# Fitting an antibody to a DUF4258 protein

How does an antibody cover a surface where aromatic rings sit among charged side chains? Burying rings is usually favorable, but burying a polar group without a partner is costly. That is the problem posed by this largely helical site on a DUF4258 domain-containing protein from Candidatus Taylorbacteria.

Target sequence: MKLRFSYHCQFRLYERKIDIDHIKKAIIVPDIKQDVSEGRTKVQKKIGEKIIKVVYYKSTYKDKKEEYNIITAYYL

Starting antibody Fv: VH: QVQLQESGGDLVKPGGSLRLSCAASGFTSSRSVDNWVRQAPGKGLEWLSSISSSGGTTNYADSVKGRFTISRDNAKNSLYLQMNSLRAEDTAVYYCARWEFDDPDDELSAYWGQGTLVTVSS VL: QSALTQPPSASGSPGQSVTISCTGTSSDDDYDNQISWYQQHPGKAPKLMIYEVSKRPSGVPDRFSGSKSGNTASLTVSGLQAEDEADYFCSSLDVNFRIVFGGGTKLTVL

The predicted pose of the binder on its target:
Amino acid sequence: MKLRFSYHCQFRLYERKIDIDHIKKAIIVPDIKQDVSEGRTKVQKKIGEKIIKVVYYKSTYKDKKEEYNIITAYYL
Amino acid sequence: QVQLQESGGDLVKPGGSLRLSCAASGFTSSRSVDNWVRQAPGKGLEWLSSISSSGGTTNYADSVKGRFTISRDNAKNSLYLQMNSLRAEDTAVYYCARWEFDDPDDELSAYWGQGTLVTVSS
Amino acid sequence: QSALTQPPSASGSPGQSVTISCTGTSSDDDYDNQISWYQQHPGKAPKLMIYEVSKRPSGVPDRFSGSKSGNTASLTVSGLQAEDEADYFCSSLDVNFRIVFGGGTKLTVL
């Protein structure tokens, strides 16, 4: 799985102290998954005492790998 | 225009301490990350530390972790680097750098100070 | 402490193009590091030329361009001018907000 971030998104995750491995877990094995408009997907996962929500969209890059473009992530 | 100005560079003995300051003028922004970067004489750039705009999140290079502490004072629009347990290999020009961007534009602006020289020598 | 490899020097004649490479030693298939390029003239602070692999800040001429293929990022300077003679550093920002600089490339304009 390949994650991609804009610089702006990455700053937001830094401010929010988001654990990137929690983003991966929420995408791989979500507790809740919801496809929404513009090809975006919302996922939610409980990890220990925290609940993470991630919004992303998928794209296919030239080398046939799926890319997960992270729009936002936050703990509830 | 944003201008950054470092101060506090000095000659210190090994094991000593020094506090660097970086004053920003020209604007304030809640969407910035501030950094300290150093450059030993005739050498390349080495990132040392970053601090989030709120001051709540910090990160350090392994070479300085435990010895250096980054902090900021948003009311004074100032950035600090507390350096303890200084060593000869810490001799360098120390730059502060601020990365800013506006959400709608996604454009990154990077501002650098002129640098302040720290010399660690017996 | 650099995990990024750059050639120590590069050169070109006025009006030509030169490409400077920046090769990472990490092959993390899960993340793309953010890649930036800085220009530094002697005695001056670095100046940001490229961020997010290929984006130019306002005020940077469009003859500076960035790209990435696999584990190698490239800075291309076209239409070389005398003022382009400087040191050029790549940097990477990983997902944990750690930053690494390459060792730098001295660009000479012949």

Heavy and light chain residues carry the prefixes H: and L:, while target residues have none. Numbering runs sequentially along each chain. All structures and outcomes here are computed predictions, not laboratory measurements. The starting design is the first lead.

## Round 1

What happens with arginine in place of H:Gly56 (CDR-H2), threonine in place of H:Asp106 (CDR-H3) and phenylalanine in place of L:Asp29 (CDR-L1)?

Result: A predicted loss. The variant has no reliable pose, so the cause is uncertain. H:Gly56 hydrogen-bonds through its backbone to Lys17, whose charge might repel an arginine. The two aspartates have little or no target contact.

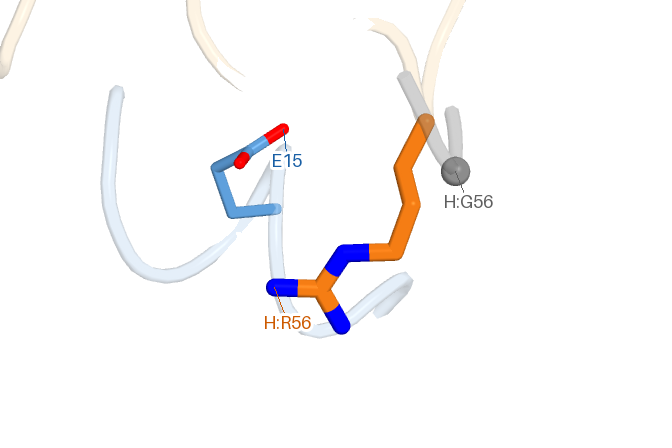
Arginine in place of H:Gly56 near Glu15, with the old side chain gray, the new one orange and the target blue. Only one of the repeated predictions is pictured each time, with dashes for its possible hydrogen bonds; some don't hold up in repeat predictions, and the text doesn't count them.

## Round 2

How does the design fare with tryptophan in place of H:Ile51 (CDR-H2) and aspartate in place of L:Tyr31 (CDR-L1)?

Result: It is less likely to bind, by the model, and its placement is uncertain. H:Ile51 only grazes Tyr14, but L:Tyr31 rests against Leu3, a greasy neighbor that probably suits a ring better than a carboxylate.

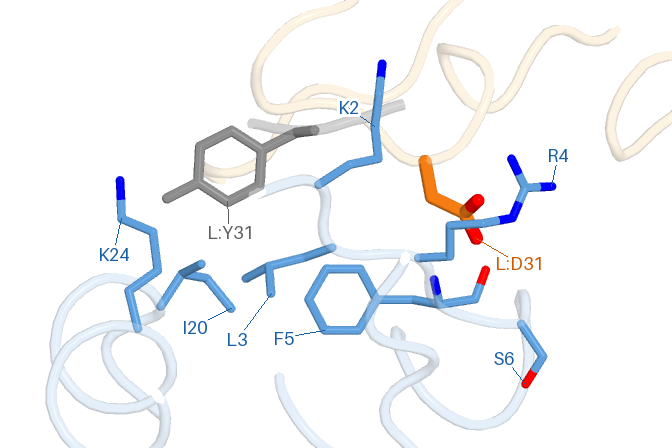
Aspartate in place of L:Tyr31, laid onto the earlier pose near Lys2, Leu3 and Phe5.

## Round 3

What about threonine in place of H:Ser52 (CDR-H2), histidine in place of L:Tyr31 and leucine in place of L:Phe97 (CDR-L3)?

Result: Predicted affinity is lower, with no trustworthy pose to explain why. All three original residues touch the target: H:Ser52 hydrogen-bonds to Glu15, L:Tyr31 meets Leu3, and L:Phe97 spans Gln10, Phe11 and Tyr14, which a leucine may cover less well.

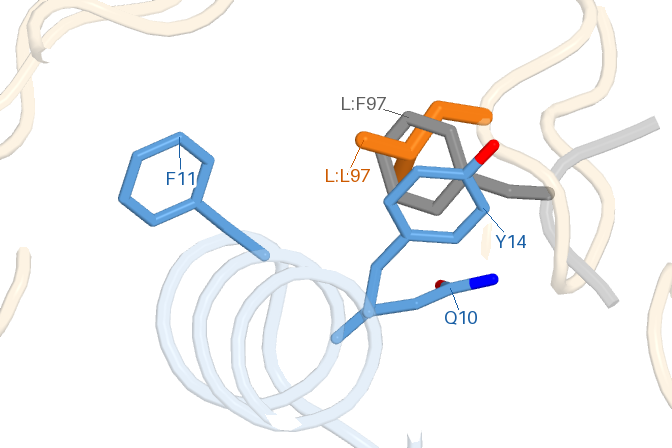
Leucine in place of L:Phe97, with Gln10, Phe11 and Tyr14.

## Round 4

What follows from serine in place of H:Thr57 (CDR-H2) and isoleucine in place of L:Val95 (CDR-L3)?

Result: The modelled interface improves, and this becomes the current lead. Serine keeps the hydroxyl's bond to the Tyr14 backbone, though it gives up a main-chain bond and contact with Lys17. Isoleucine meets Phe5 and Ile20 as valine does, perhaps filling that hydrophobic space better. The contacts do not establish which mutation helps.

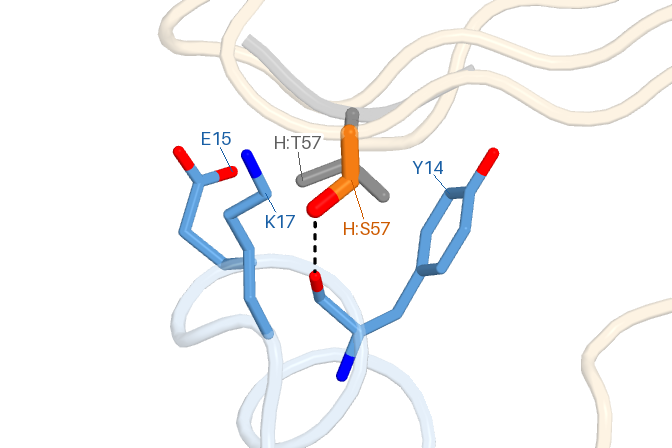
Serine in place of H:Thr57, with Tyr14, Glu15 and Lys17.

## Round 5

What is the effect of arginine in place of both H:Leu108 (CDR-H3) and L:Gln34 (CDR-L1)?

Result: A predicted loss. L:Arg34 reproduces glutamine's contacts with the Phe5 backbone, Tyr7 and Gln10. H:Arg108 keeps Tyr7 but loses Phe11, as do H:Val33 and H:Trp99, although other residues pick that ring up. Two new positive charges beside Tyr7 may be hard to accommodate.

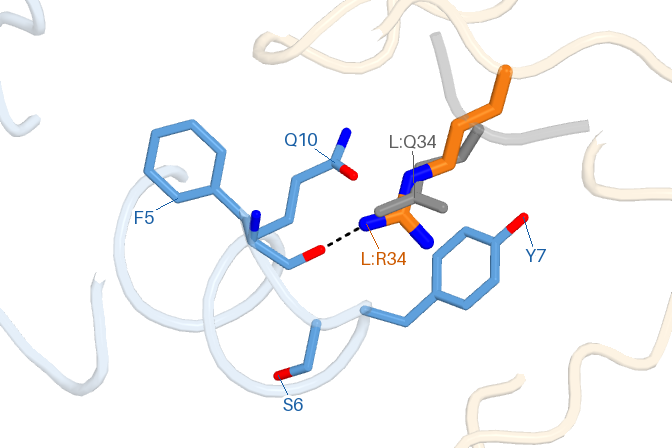
Arginine in place of L:Gln34, with Phe5, Ser6, Tyr7 and Gln10.

## Round 6

How about threonine in place of H:Ser52, valine in place of H:Ser57 and phenylalanine in place of L:Ser27 (CDR-L1)?

Result: The modelled interface deteriorates. Valine lacks a hydroxyl to bond with the Tyr14 backbone, H:Thr52 loses contact with Glu15, and H:Ser53 also lets go of Glu15. The phenylalanine merely brushes Lys2. Disruption of CDR-H2's hydrogen bonds is the likely cost.

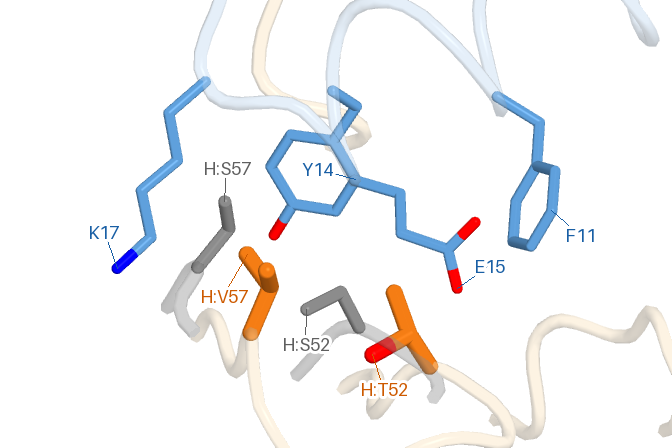
Valine in place of H:Ser57 and threonine in place of H:Ser52, with Phe11, Tyr14, Glu15 and Lys17.

## Round 7

What comes of glutamate in place of L:Tyr31 and phenylalanine in place of L:Leu93 (CDR-L3)?

Result: Predicted affinity is much lower. In the current lead L:Tyr31 lies against Phe5, whereas glutamate finds no lasting partner. Neighboring L:Asp30 loses its backbone bond to Leu3 and its salt bridge to Lys24, suggesting that the tyrosine steadies this loop. Position L:93 touches Tyr7 with either side chain.

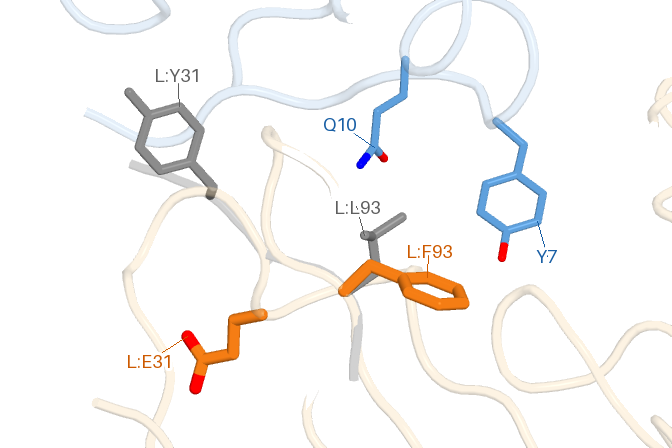
Glutamate in place of L:Tyr31 and phenylalanine in place of L:Leu93, with Tyr7 and Gln10, the old binder laid onto the new pose.

## Round 8

What happens with glycine in place of H:Phe101 (CDR-H3), arginine in place of L:Ser36 (CDR-L1) and phenylalanine in place of L:Tyr51 (framework)?

Result: A large predicted loss. H:Phe101 covers Tyr7, His8 and Phe11, which glycine cannot do without a side chain. L:Phe51 loses Tyr7, and L:Arg36, like serine, scarcely reaches it. The antibody shifts and several Tyr14 contacts break, plausibly because the aromatic packing holds it in register.

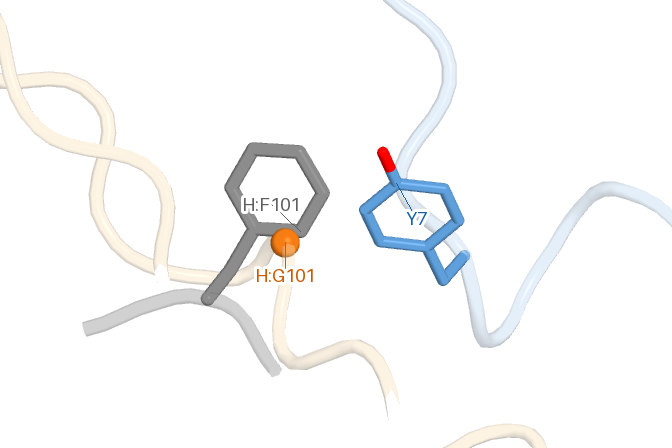
Glycine in place of H:Phe101 beside Tyr7, the old binder laid onto the new pose.

## Round 9

How does the design respond to aspartate in place of H:Ser30 (CDR-H1), serine in place of H:Gly56 and arginine in place of L:Gln34?

Result: It is more likely to bind, by the model, and becomes the current lead. H:Ser56 keeps the Lys17 bond and adds one to the Glu15 backbone. L:Arg34, with several hydrogen-bond donors, reaches the backbone of Ser6 as well as Phe5. H:Asp30 only skims Phe11, while H:Asp106 gains a bond to the Tyr7 backbone.

The same arginine appears in round 5's predicted loss, so the accompanying mutations seem to matter.

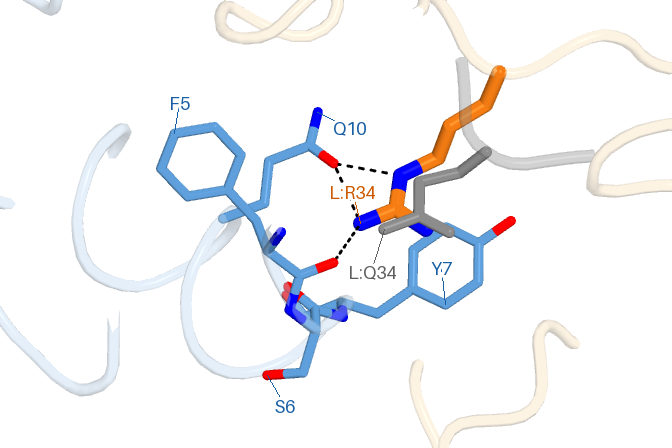
Arginine in place of L:Gln34, with Phe5, Ser6, Tyr7 and Gln10.

## Round 10

What about tyrosine in place of H:Arg31 (CDR-H1) and tryptophan in place of H:Leu108?

Result: Predicted affinity is lower. The contacts do not explain this: tyrosine keeps Phe11, adds His8 and hydrogen-bonds to Arg12, while tryptophan meets Tyr7 as leucine does. More contacts need not mean a better fit.

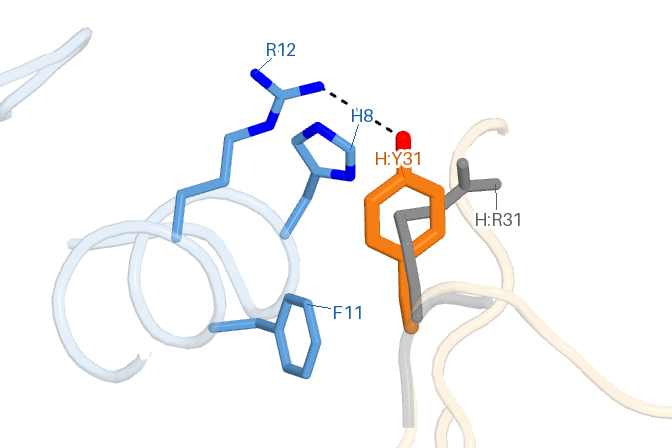
Tyrosine in place of H:Arg31, with His8, Phe11 and Arg12.

## Round 11

What is the effect of aspartate in place of both L:Glu52 (CDR-L2) and L:Asn96 (CDR-L3)?

Result: A predicted gain, and both mutations join the current lead. L:Asp52 settles against Tyr7, which glutamate only grazes, although H:Asp106 loses its packing there. Position L:96 stays at the fringe of Tyr14. The shorter acid at L:52 may fit better, but neither mutation is tested alone.

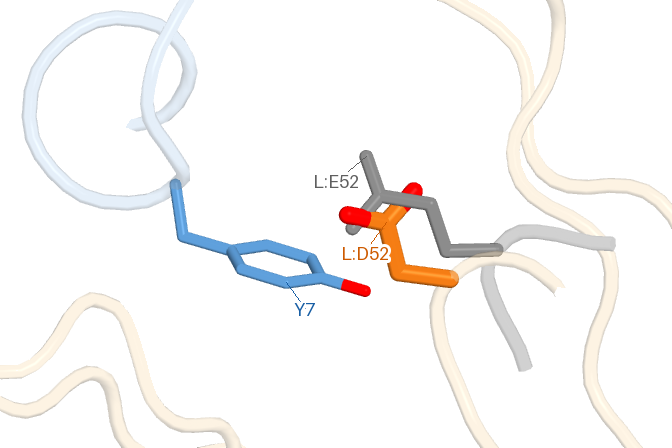
Aspartate in place of L:Glu52, beside Tyr7.

## Round 12

What follows from glycine in place of H:Ser57, asparagine in place of H:Asp106 and histidine in place of L:Tyr31?

Result: The modelled interface deteriorates. Glycine keeps a main-chain bond to Tyr14 but forfeits serine's side-chain bond and packing. Histidine trades firm contact with Phe5 for glancing ones, and L:Asp29 loses its bond to Lys2. Asparagine preserves aspartate's contacts, so the other two mutations are likelier causes.

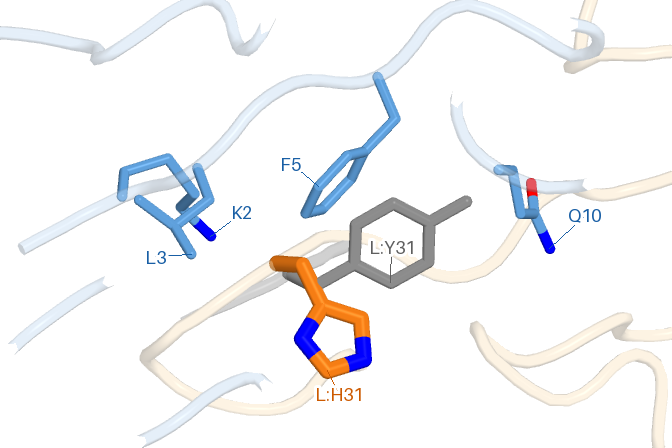
Histidine in place of L:Tyr31, with Lys2, Leu3, Phe5 and Gln10.

## Round 13

How about methionine in place of H:Ser32 (CDR-H1) and leucine in place of L:Arg34?

Result: The design is far less likely to bind, by the model. Leucine still touches Tyr7 but cannot hydrogen-bond to Gln10 or the backbone of Phe5 and Ser6, probably leaving those groups unsatisfied. Methionine, like serine, hardly reaches Phe11. New CDR-H2 contacts with Glu15 do not compensate.

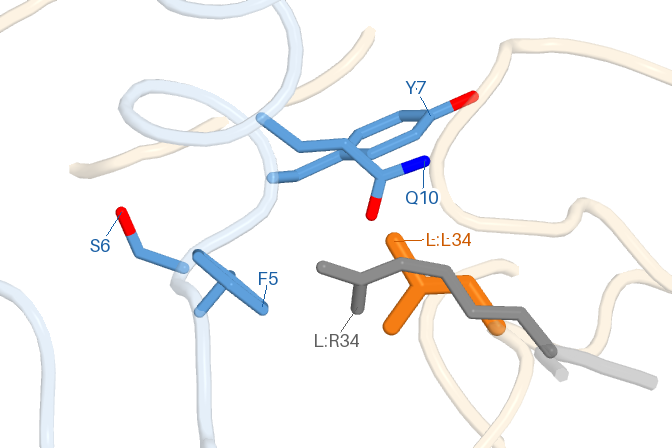
Leucine in place of L:Arg34, with Phe5, Ser6, Tyr7 and Gln10.

## Round 14

What comes of leucine in place of H:Ser57, tryptophan in place of H:Phe101 and asparagine in place of H:Leu108?

Result: The modelled interface deteriorates sharply. Leucine makes neither of serine's bonds to Tyr14, and H:Val33 and H:Ser52 lose that ring too. Tryptophan retains Tyr7 and Phe11, and asparagine adds a bond to Tyr7. The loosened hold on Tyr14 may be responsible, though any of the three could contribute.

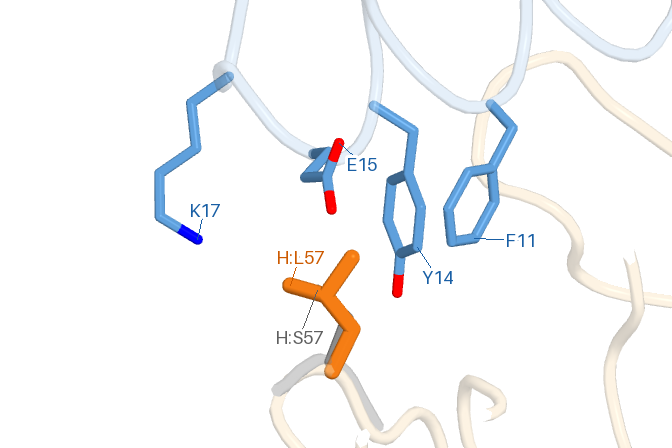
Leucine in place of H:Ser57, with Phe11, Tyr14, Glu15 and Lys17, the old binder laid onto the new pose.

## Round 15

What happens with phenylalanine in place of H:Val33 (CDR-H1) and leucine in place of L:Asp96?

Result: A predicted loss, despite new CDR-H2 bonds to Tyr14. Valine touches both Phe11 and Tyr14, whereas phenylalanine keeps only Tyr14, perhaps being too bulky to sit between them. Leucine stays peripheral, brushing Gln10 and Tyr14.

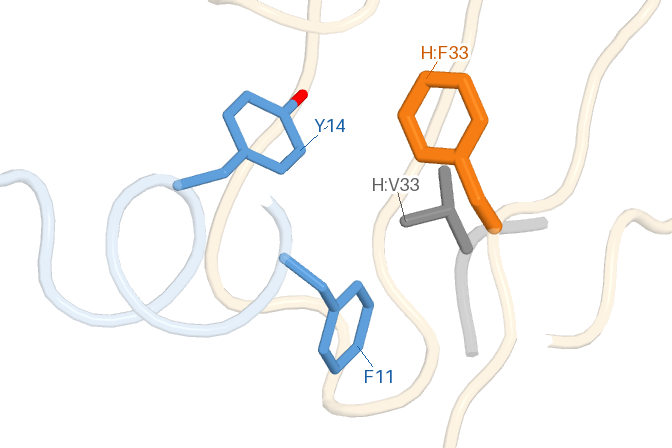
Phenylalanine in place of H:Val33, with Phe11 and Tyr14.

## What the target wants

The best design is the lead from round 11, which carries the mutations of rounds 4, 9 and 11. Its interface is confidently modelled, and its predicted affinity is much higher than the starting design's.

Final sequence: VH: QVQLQESGGDLVKPGGSLRLSCAASGFTSDRSVDNWVRQAPGKGLEWLSSISSSGSSTNYADSVKGRFTISRDNAKNSLYLQMNSLRAEDTAVYYCARWEFDDPDDELSAYWGQGTLVTVSS VL: QSALTQPPSASGSPGQSVTISCTGTSSDDDYDNRISWYQQHPGKAPKLMIYDVSKRPSGVPDRFSGSKSGNTASLTVSGLQAEDEADYFCSSLDIDFRIVFGGGTKLTVL

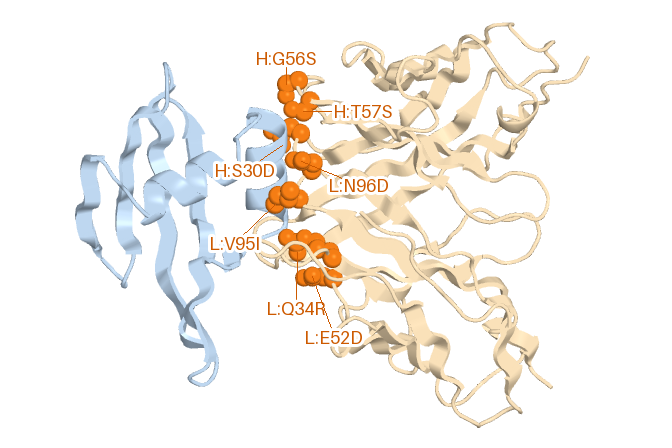
The final complex, with the target pale blue, the binder pale orange and side chains that differ from the start as orange spheres.

Since mutations always come in groups, individual preferences are inferences. The predictions favor hydrophobic cover for Tyr7, Phe11 and Tyr14, using phenylalanine at H:101 and L:97, valine at H:33 and leucine at H:108. Near Phe5, they favor tyrosine at L:31 and isoleucine at L:95.

Around these rings, they favor well-placed polar groups: serines at H:52, H:56 and H:57 along Tyr14, Glu15 and Lys17, and a donor such as arginine at L:34 for Gln10 and the Phe5–Ser6 backbone. The best design also sets L:Asp52 against Tyr7 and pairs L:Asp30 with Lys24 and L:Asp32 with Lys2.

The predictions argue against removing the hydroxyl at H:57, making L:34 nonpolar, replacing L:Tyr31 with an acid or histidine, or swapping in larger rings at H:33, H:101 and H:108.